# Nanobody variants against glutathione-dependent peroxiredoxin

The target was glutathione-dependent peroxiredoxin: MAIQIGDTLPNVNLYELSDQGPVALSTESLFSDKKVVIFALPGAFTPTCSAAHVPGFVVNADKIKALGVDEIICVSVNDAWVMGAWGHQQNATALRMLGDGSADFTEAVDLVKDLTGAGMGVRSQRYALIAVDGVVTWIGIDPTGLDQSSAESVMAQL

The starting nanobody, numbered sequentially rather than by an antibody scheme, was: EVQLVESGGGLVQPGGSLTLSCAASGSVSNIRLMAWYRQAPGKKRELVAGILRSGYAFYADSVKGRFTISRDNAKNSVYLQMNSLRAEDTAVYYCAVTPGGFDREKHWGQGTLVTVSS

This is the structural model for those sequences.
Amino acid sequence: MAIQIGDTLPNVNLYELSDQGPVALSTESLFSDKKVVIFALPGAFTPTCSAAHVPGFVVNADKIKALGVDEIICVSVNDAWVMGAWGHQQNATALRMLGDGSADFTEAVDLVKDLTGAGMGVRSQRYALIAVDGVVTWIGIDPTGLDQSSAESVMAQL
Amino acid sequence: EVQLVESGGGLVQPGGSLTLSCAASGSVSNIRLMAWYRQAPGKKRELVAGILRSGYAFYADSVKGRFTISRDNAKNSVYLQMNSLRAEDTAVYYCAVTPGGFDREKHWGQGTLVTVSS
Repeated sequence: MAIQIGDTLPNVNLYELSDQGPVALSTESLFSDKKVVIFALPGAFTPTCSAAHVPGFVVNADKIKALGVDEIICVSVNDAWVMGAWGHQQNATALRMLGDGSADFTEAVDLVKDLTGAGMGVRSQRYALIAVDGVVTWIGIDPTGLDQSSAESVMAQL
Repeated sequence: EVQLVESGGGLVQPGGSLTLSCAASGSVSNIRLMAWYRQAPGKKRELVAGILRSGYAFYADSVKGRFTISRDNAKNSVYLQMNSLRAEDTAVYYCAVTPGGFDREKHWGQGTLVTVSS
């Protein structure tokens, strides 16, 4: 069953590219004692993700943080090298671009999208959530298109 | 081991008020999050309110403006002031805490019944 309001986010590793290569970050360390926005999408460099989803959060990052959000985190089933390169292309310095390359986080929240038919493997559905100390306070899921998981929709819930 | 003891539940008329209390004892240290959840018959357990050690509080939409969560860090206790109670607030209310450190396990109380009925 997909993660719901009131659930605690899973404690797994996500990976961020540093100047020393990929760094494992525990989701507990990312979420503990913080208010975070997490959004996820089917893949780095793909059309909707690059043209709309990430840019929406980039443009609104200052407003979202001003509403009390400590971190804005983008998660995709890609490795940290891909996420780092994509973050540079998107000028996404205000966001944390994190890789879930083994889909550990995506499977644990039960928001998998099977794109093997498109040659992309097992990926993430498009969604956004707000969490406080790892407890989900709101979630918006987009099985198609970009609506509930947009930066505008998230800001409406902050 | 952590023990959570809820109290303050009972029968109240619509529009009435109750205060729930929960005390954490045992091997507790640096409790980060204290929260209240509720479960009505035939329904899934849902978040009602939570409060961080800093005093930052958050609420489910259905209770905003009517319920106030607070905590006493020295007593490891959390409180839920429930005002303007409605029939749909009838549920078993559970206290939950998340200890500090790298312990991710949430601890639950046994629950206290709140019945709102005319």

All structures here were computed, and every effect on binding is a prediction drawn from them, not a measurement.

## CDR1 and CDR3 beside the target's acidic residues

The first variant carried Arg32→Tyr in CDR1. In the starting design, which served as the initial reference, the arginine formed salt bridges with target Glu28 and Asp133 and packed against the latter. With this substitution, the nanobody was predicted to be much the same binder as the reference, so arginine stayed.

The tyrosine hydrogen-bonded to the backbone and side chain of target Asp133 and lay against Asp133 and Val135. The pose also shifted: binder Leu52, Tyr56 and Phe58 picked up target Val135, Thr137 and Gly6, respectively, while framework Tyr37 and Leu47 let go of Gly6. Gains and losses probably cancelled.

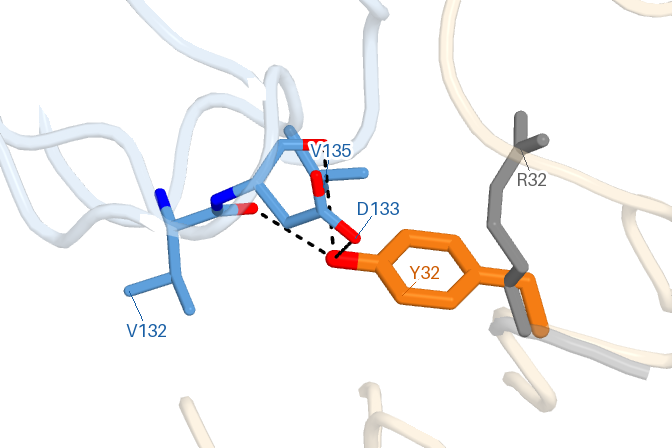
Arg32→Tyr, with the old binder laid onto the new pose, showing the old side chain in gray, the new one in orange and target Val132, Asp133 and Val135 in blue. Each close-up shows one of several predicted models, with close polar atoms joined by dashes; only those that persist from model to model count as bonds in the text.

Asp103→Asn removed a negative charge from a CDR3 residue that only grazed target Glu28. The bottom line of the prediction was essentially unaffected binding, and the substitution was not kept. Asparagine made the same marginal contact, while binder Arg32 lost its salt bridge to Glu28. Either that bridge was worth little, or removing a charge near the glutamate offset its loss.

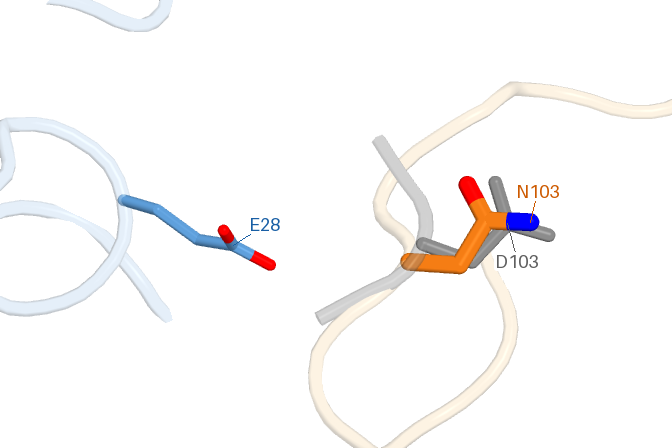
Asp103→Asn beside target Glu28.

## CDR2 and position 104 of CDR3

Ala57→Thr placed a larger, β-branched side chain at a CDR2 position with no steady target contact. In the model, this variant seemed to bind less strongly than the reference, and it was set aside. It had no dependable pose, and the contacts did not explain the loss. Threonine may have disturbed the neighboring binder residues Tyr56 and Phe58, which did touch the target.

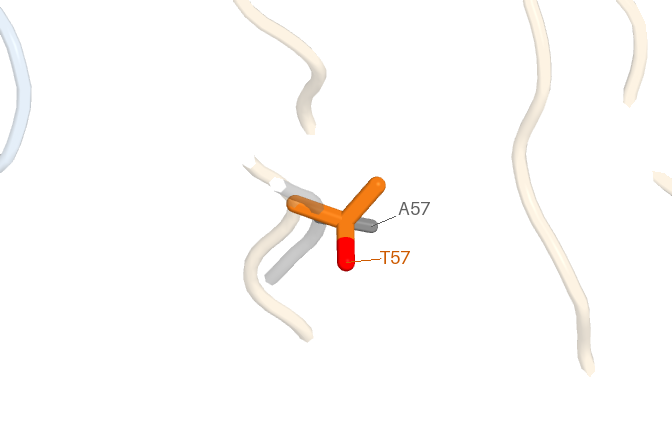
Ala57→Thr, with no target residue close enough to be drawn.

Arg104→Tyr replaced a CDR3 arginine that rested against target Glu28. Carrying the tyrosine, the binder was impaired in predicted binding relative to the reference, and arginine was retained. The complex could not be placed with confidence. Losing a positive charge near an acidic surface, or having to accommodate a rigid ring with a hydroxyl, might have been responsible.

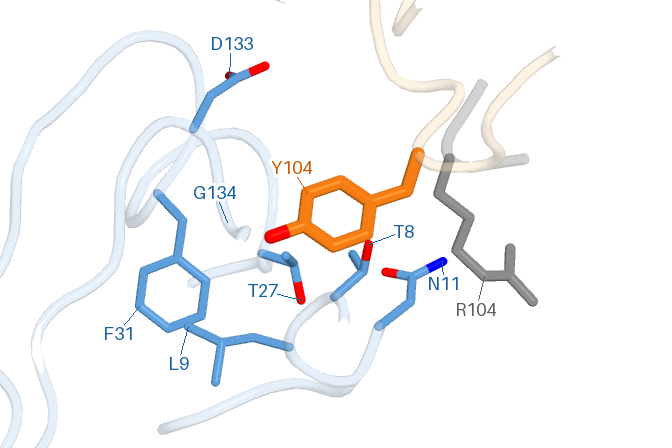
Arg104→Tyr with target Thr8, Leu9, Asn11, Thr27, Phe31, Asp133 and Gly134.

Back in CDR2, Phe58→Gln exchanged a ring that packed against target Val132 and Thr137 for a polar amide. The calculation made this probably a weaker binder than the reference, so it went no further. No reliable binding mode emerged. Glutamine would be a poor cover for the methyl groups of those strand residues, which suggested a need for nonpolar packing here.

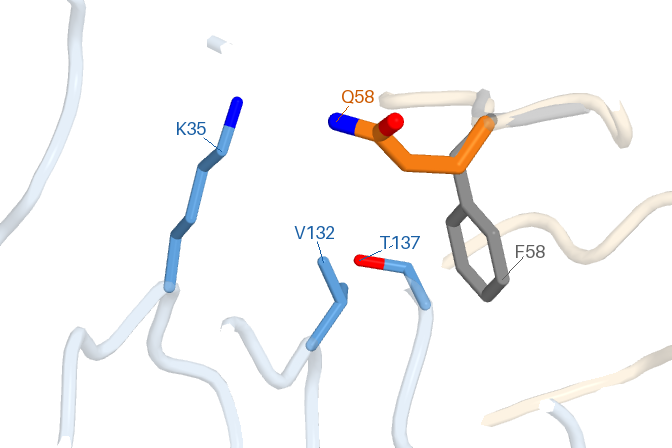
Phe58→Gln, laid onto the earlier design's pose, with target Lys35, Val132 and Thr137.

Arg104→Phe again replaced the arginine lying on target Glu28, this time with a plain aromatic ring. The net computed result was about the same binding, and the reference stood. The phenylalanine packed against target Thr8, Thr27, Glu28, Phe31, Ser32, Asp133 and Gly134, and its backbone hydrogen-bonded to Glu28. Binder Arg32 meanwhile lost its salt bridge to that glutamate.

This broad footprint brought no net gain, perhaps because covering polar groups has a cost. Since phenylalanine was tolerated, the tyrosine's trouble more likely came from its hydroxyl than from the missing charge alone.

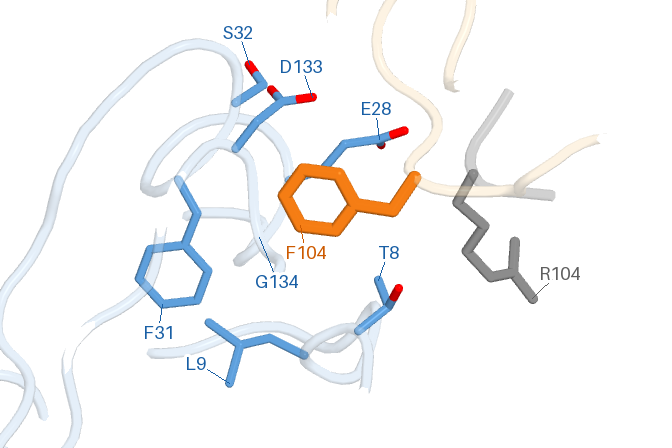
Arg104→Phe with target Thr8, Leu9, Glu28, Phe31, Ser32, Demonstrating Asp133 and Gly134.

Phe58→Gly removed altogether the side chain that covered target Val132 and Thr137. This variant appeared, by prediction, to hold the target less strongly than the reference and was dropped. Its position on the target remained uncertain. As with glutamine, lost ring packing was the simplest reading, and glycine may also have loosened the backbone.

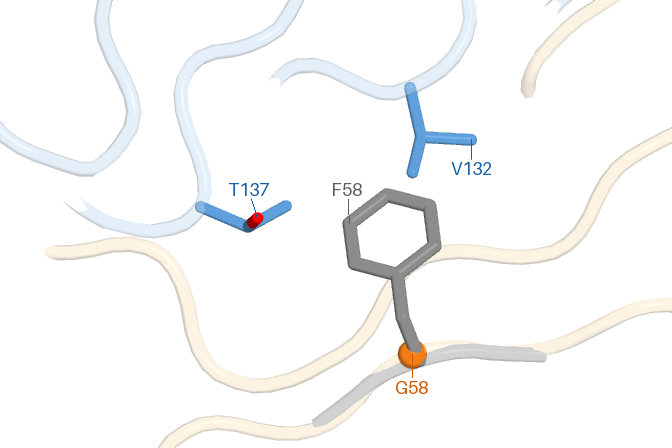
Phe58→Gly, laid onto the earlier design's pose, with target Val132 and Thr137.

Leu52→Lys put a positive charge where the CDR2 leucine lay against target Val132 and Asp133. Relative to the reference, modeled binding was impaired, and leucine stayed. The variant yielded no trustworthy pose. Although lysine could in principle have paired with the aspartate, leucine's compact hydrophobic fit against the valine apparently mattered more.

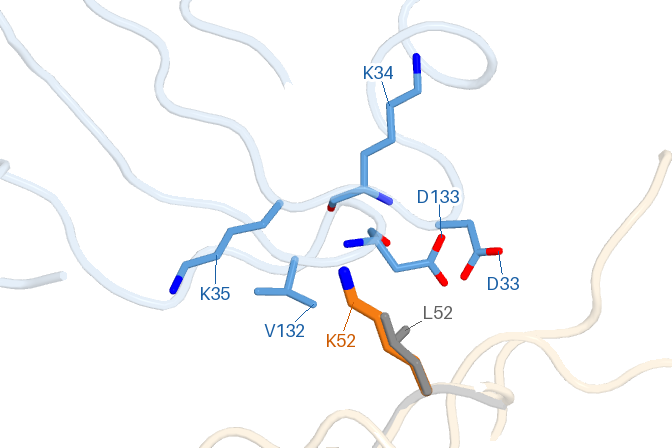
Leu52→Lys, laid onto the earlier design's pose, with target Asp33, Lys34, Lys35, Val132 and Asp133.

## Position 101 of CDR3

Gly101→Lys added a long, positively charged side chain where the binder only brushed target Glu28. With it, the nanobody was probably a stronger binder than the reference, according to the model, and it became the new reference.

The lysine itself still hardly reached Glu28, although binder Leu33 gained packing against target Asp133. Direct contacts therefore explained little. Longer-range attraction to the acidic patch of target Glu28, Asp33 and Asp133 was plausible, as was a stiffening of the loop once glycine was gone.

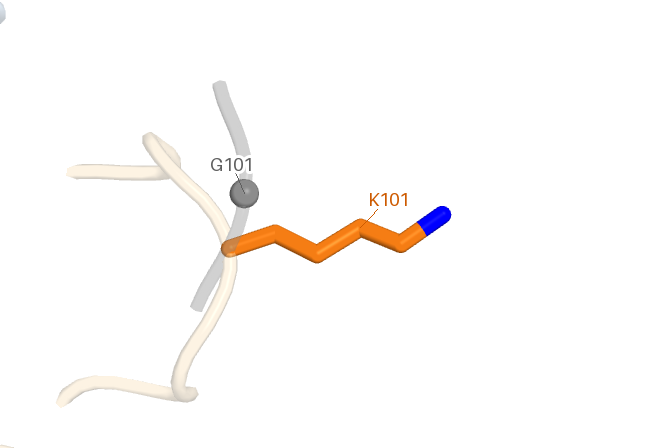
Gly101→Lys, with no target residue near enough to be drawn.

## CDR2 and CDR1 over the target's strands

On the Lys101 background, Phe58→Arg swapped the ring on target Val132 and Thr137 for a large, charged side chain. The predicted verdict was far poorer binding, and phenylalanine was kept. No convincing complex was obtained. Taken with glutamine and glycine, this suggested that the site needed a hydrophobic surface and that bulk alone could not replace it.

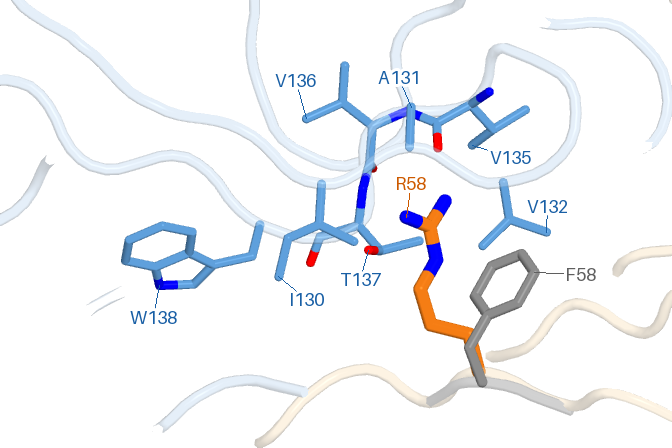
Phe58→Arg, laid onto the earlier design's pose, with target residues including Val132, Val135, Thr137 and Trp138.

Leu52→Trp enlarged the side chain resting on target Val132 and Asp133 while keeping it hydrophobic. In the calculation, the variant seemed to bind far less strongly than the reference, and it was discarded. Its pose was unresolved, but the indole may have been too large for the space. With lysine also disfavored, the position appeared selective for both size and nonpolar character.

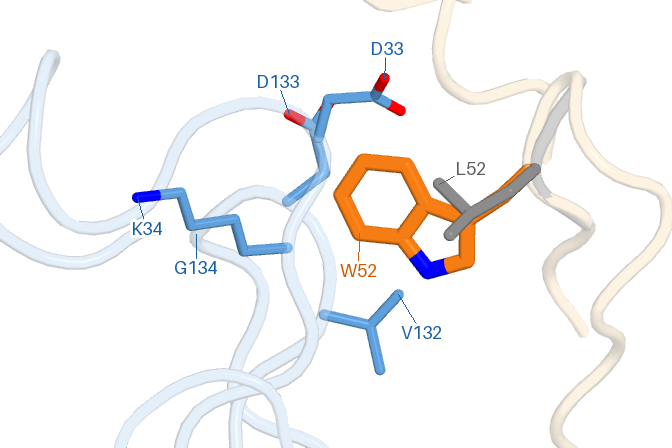
Leu52→Trp, laid onto the earlier design's pose, with target Asp33, Lys34, Val132, Asp133 and Gly134.

In CDR1, Leu33→Asn put a small amide in place of a leucine packed against target Asp133 and Val135. Carrying it, the binder was greatly improved over the reference in predicted binding, and Asn33 went forward alongside Lys101.

The asparagine stayed against Val135 and hydrogen-bonded to the backbone of target Gly6. The nanobody shifted, bringing its Leu52 onto target Val135 and its Phe58 onto Ile5 and Gly6, while framework Tyr37 and Leu47 lost Gly6. A similar rearrangement had accompanied Arg32→Tyr without benefit, so the new hydrogen bond may have been what made this pose pay off.

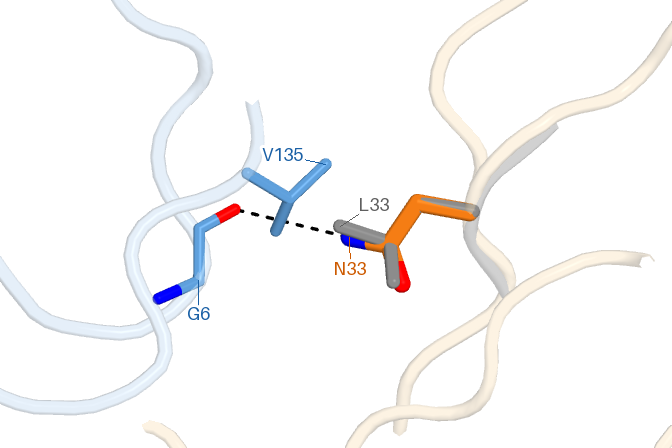
Leu33→Asn, with the old binder laid onto the new pose, beside target Gly6 and Val135.

## Contacts with the target's loops

Arg104→Val shortened a CDR3 residue that now had different partners. In the shifted reference, the arginine hydrogen-bonded to the backbones of target Thr8 and Ala108 and packed against Thr8 and Pro10. With valine, the nanobody was expected to be a weaker binder than the reference, so arginine remained.

Valine kept only the packing on Thr8, and a new contact between binder Arg32 and target Val135 did not make up the difference. It probably lacked the reach for either arginine's hydrogen bonds or the broad packing phenylalanine had made in the earlier pose.

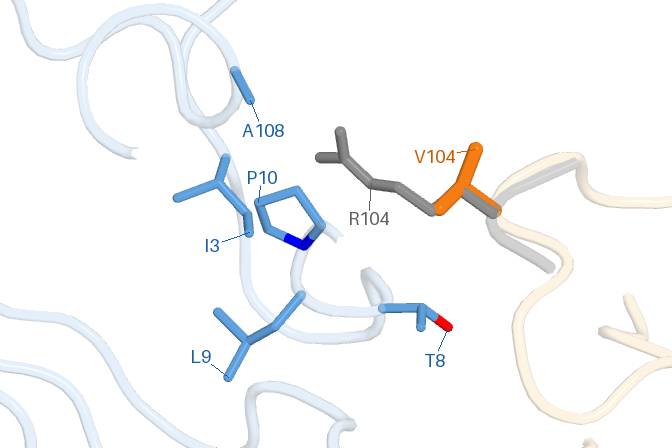
Arg104→Val with target Ile3, Thr8, Leu9, Pro10 and Ala108.

Arg32→His replaced the CDR1 arginine, which by then had no salt bridges and only skimmed target Asp133. The upshot was much better predicted binding, and this variant became the reference.

Histidine packed against Asp133 and hydrogen-bonded to its backbone. Binder Lys101 also settled against that aspartate, and the backbone of binder Asp103 hydrogen-bonded to target Thr8. The compact ring probably let CDR1 and CDR3 seat together. Tyrosine had reached the same backbone without a net gain, but it had replaced an arginine that was still well engaged.

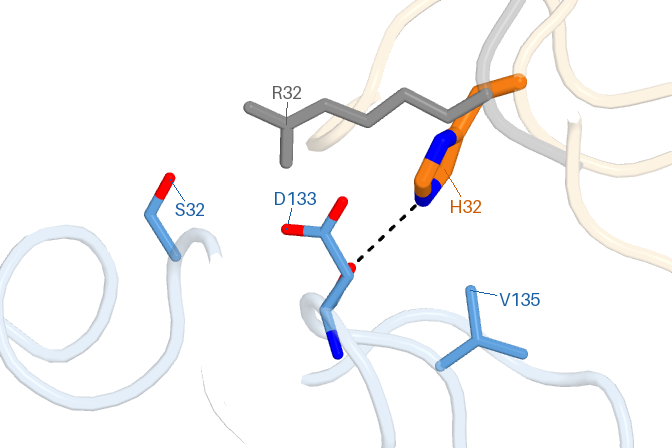
Arg32→His with target Ser32, Asp133 and Val135.

Tyr59→Arg changed a CDR2 residue in glancing contact with target Ile5. The modeled variant seemed to bind about as strongly as the reference and was not carried forward. Arginine touched Ile5 just as lightly, consistent with a peripheral position that contributed little.

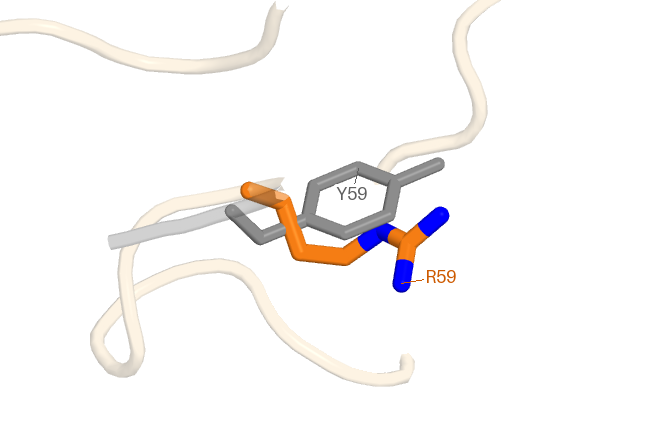
Tyr59→Arg, with no target residue close enough to be shown.

## The interface as a whole

The best design combined Arg32→His, Leu33→Asn and Gly101→Lys. It was predicted to bind far better than the start, and its interface was modeled with confidence.

Its sequence was: EVQLVESGGGLVQPGGSLTLSCAASGSVSNIHNMAWYRQAPGKKRELVAGILRSGYAFYADSVKGRFTISRDNAKNSVYLQMNSLRAEDTAVYYCAVTPGKFDREKHWGQGTLVTVSS

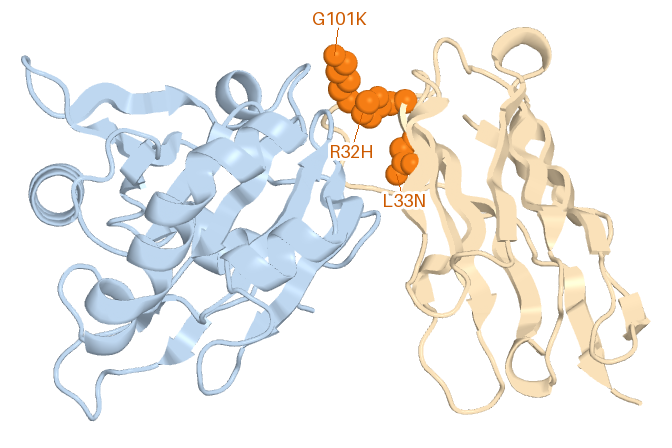
The whole final complex, with the target in pale blue, the binder in pale orange and the side chains that differ from the start as orange spheres.

The predictions favored a hydrophobic center supplied by CDR2. Binder Leu52 covered target Val132 and Val135, while Phe58 lay across Ile5, Gly6, Val135 and Thr137. A medium aliphatic side chain suited the first position and an aromatic ring the second. Binder Tyr56, never varied, added packing and a hydrogen bond to target Lys35.

Around that center, they favored compact polar residues in CDR1 that could reach the target's backbone, His32 at Asp133 and Asn33 at Gly6. In CDR3 they favored long, basic side chains. In the final model, Lys101 formed salt bridges with target Asp33 and Asp133, Arg104 reached the backbones of target Thr8 and Ala108, and the unvaried Lys106 paired with target Asp7.

The predictions argued against charge or extra bulk at binder position 52, threonine at 57, a polar or absent side chain at 58, and valine or tyrosine at 104, although phenylalanine was tolerated there in the earlier pose. They were indifferent to the substitutions tried at 59 and 103.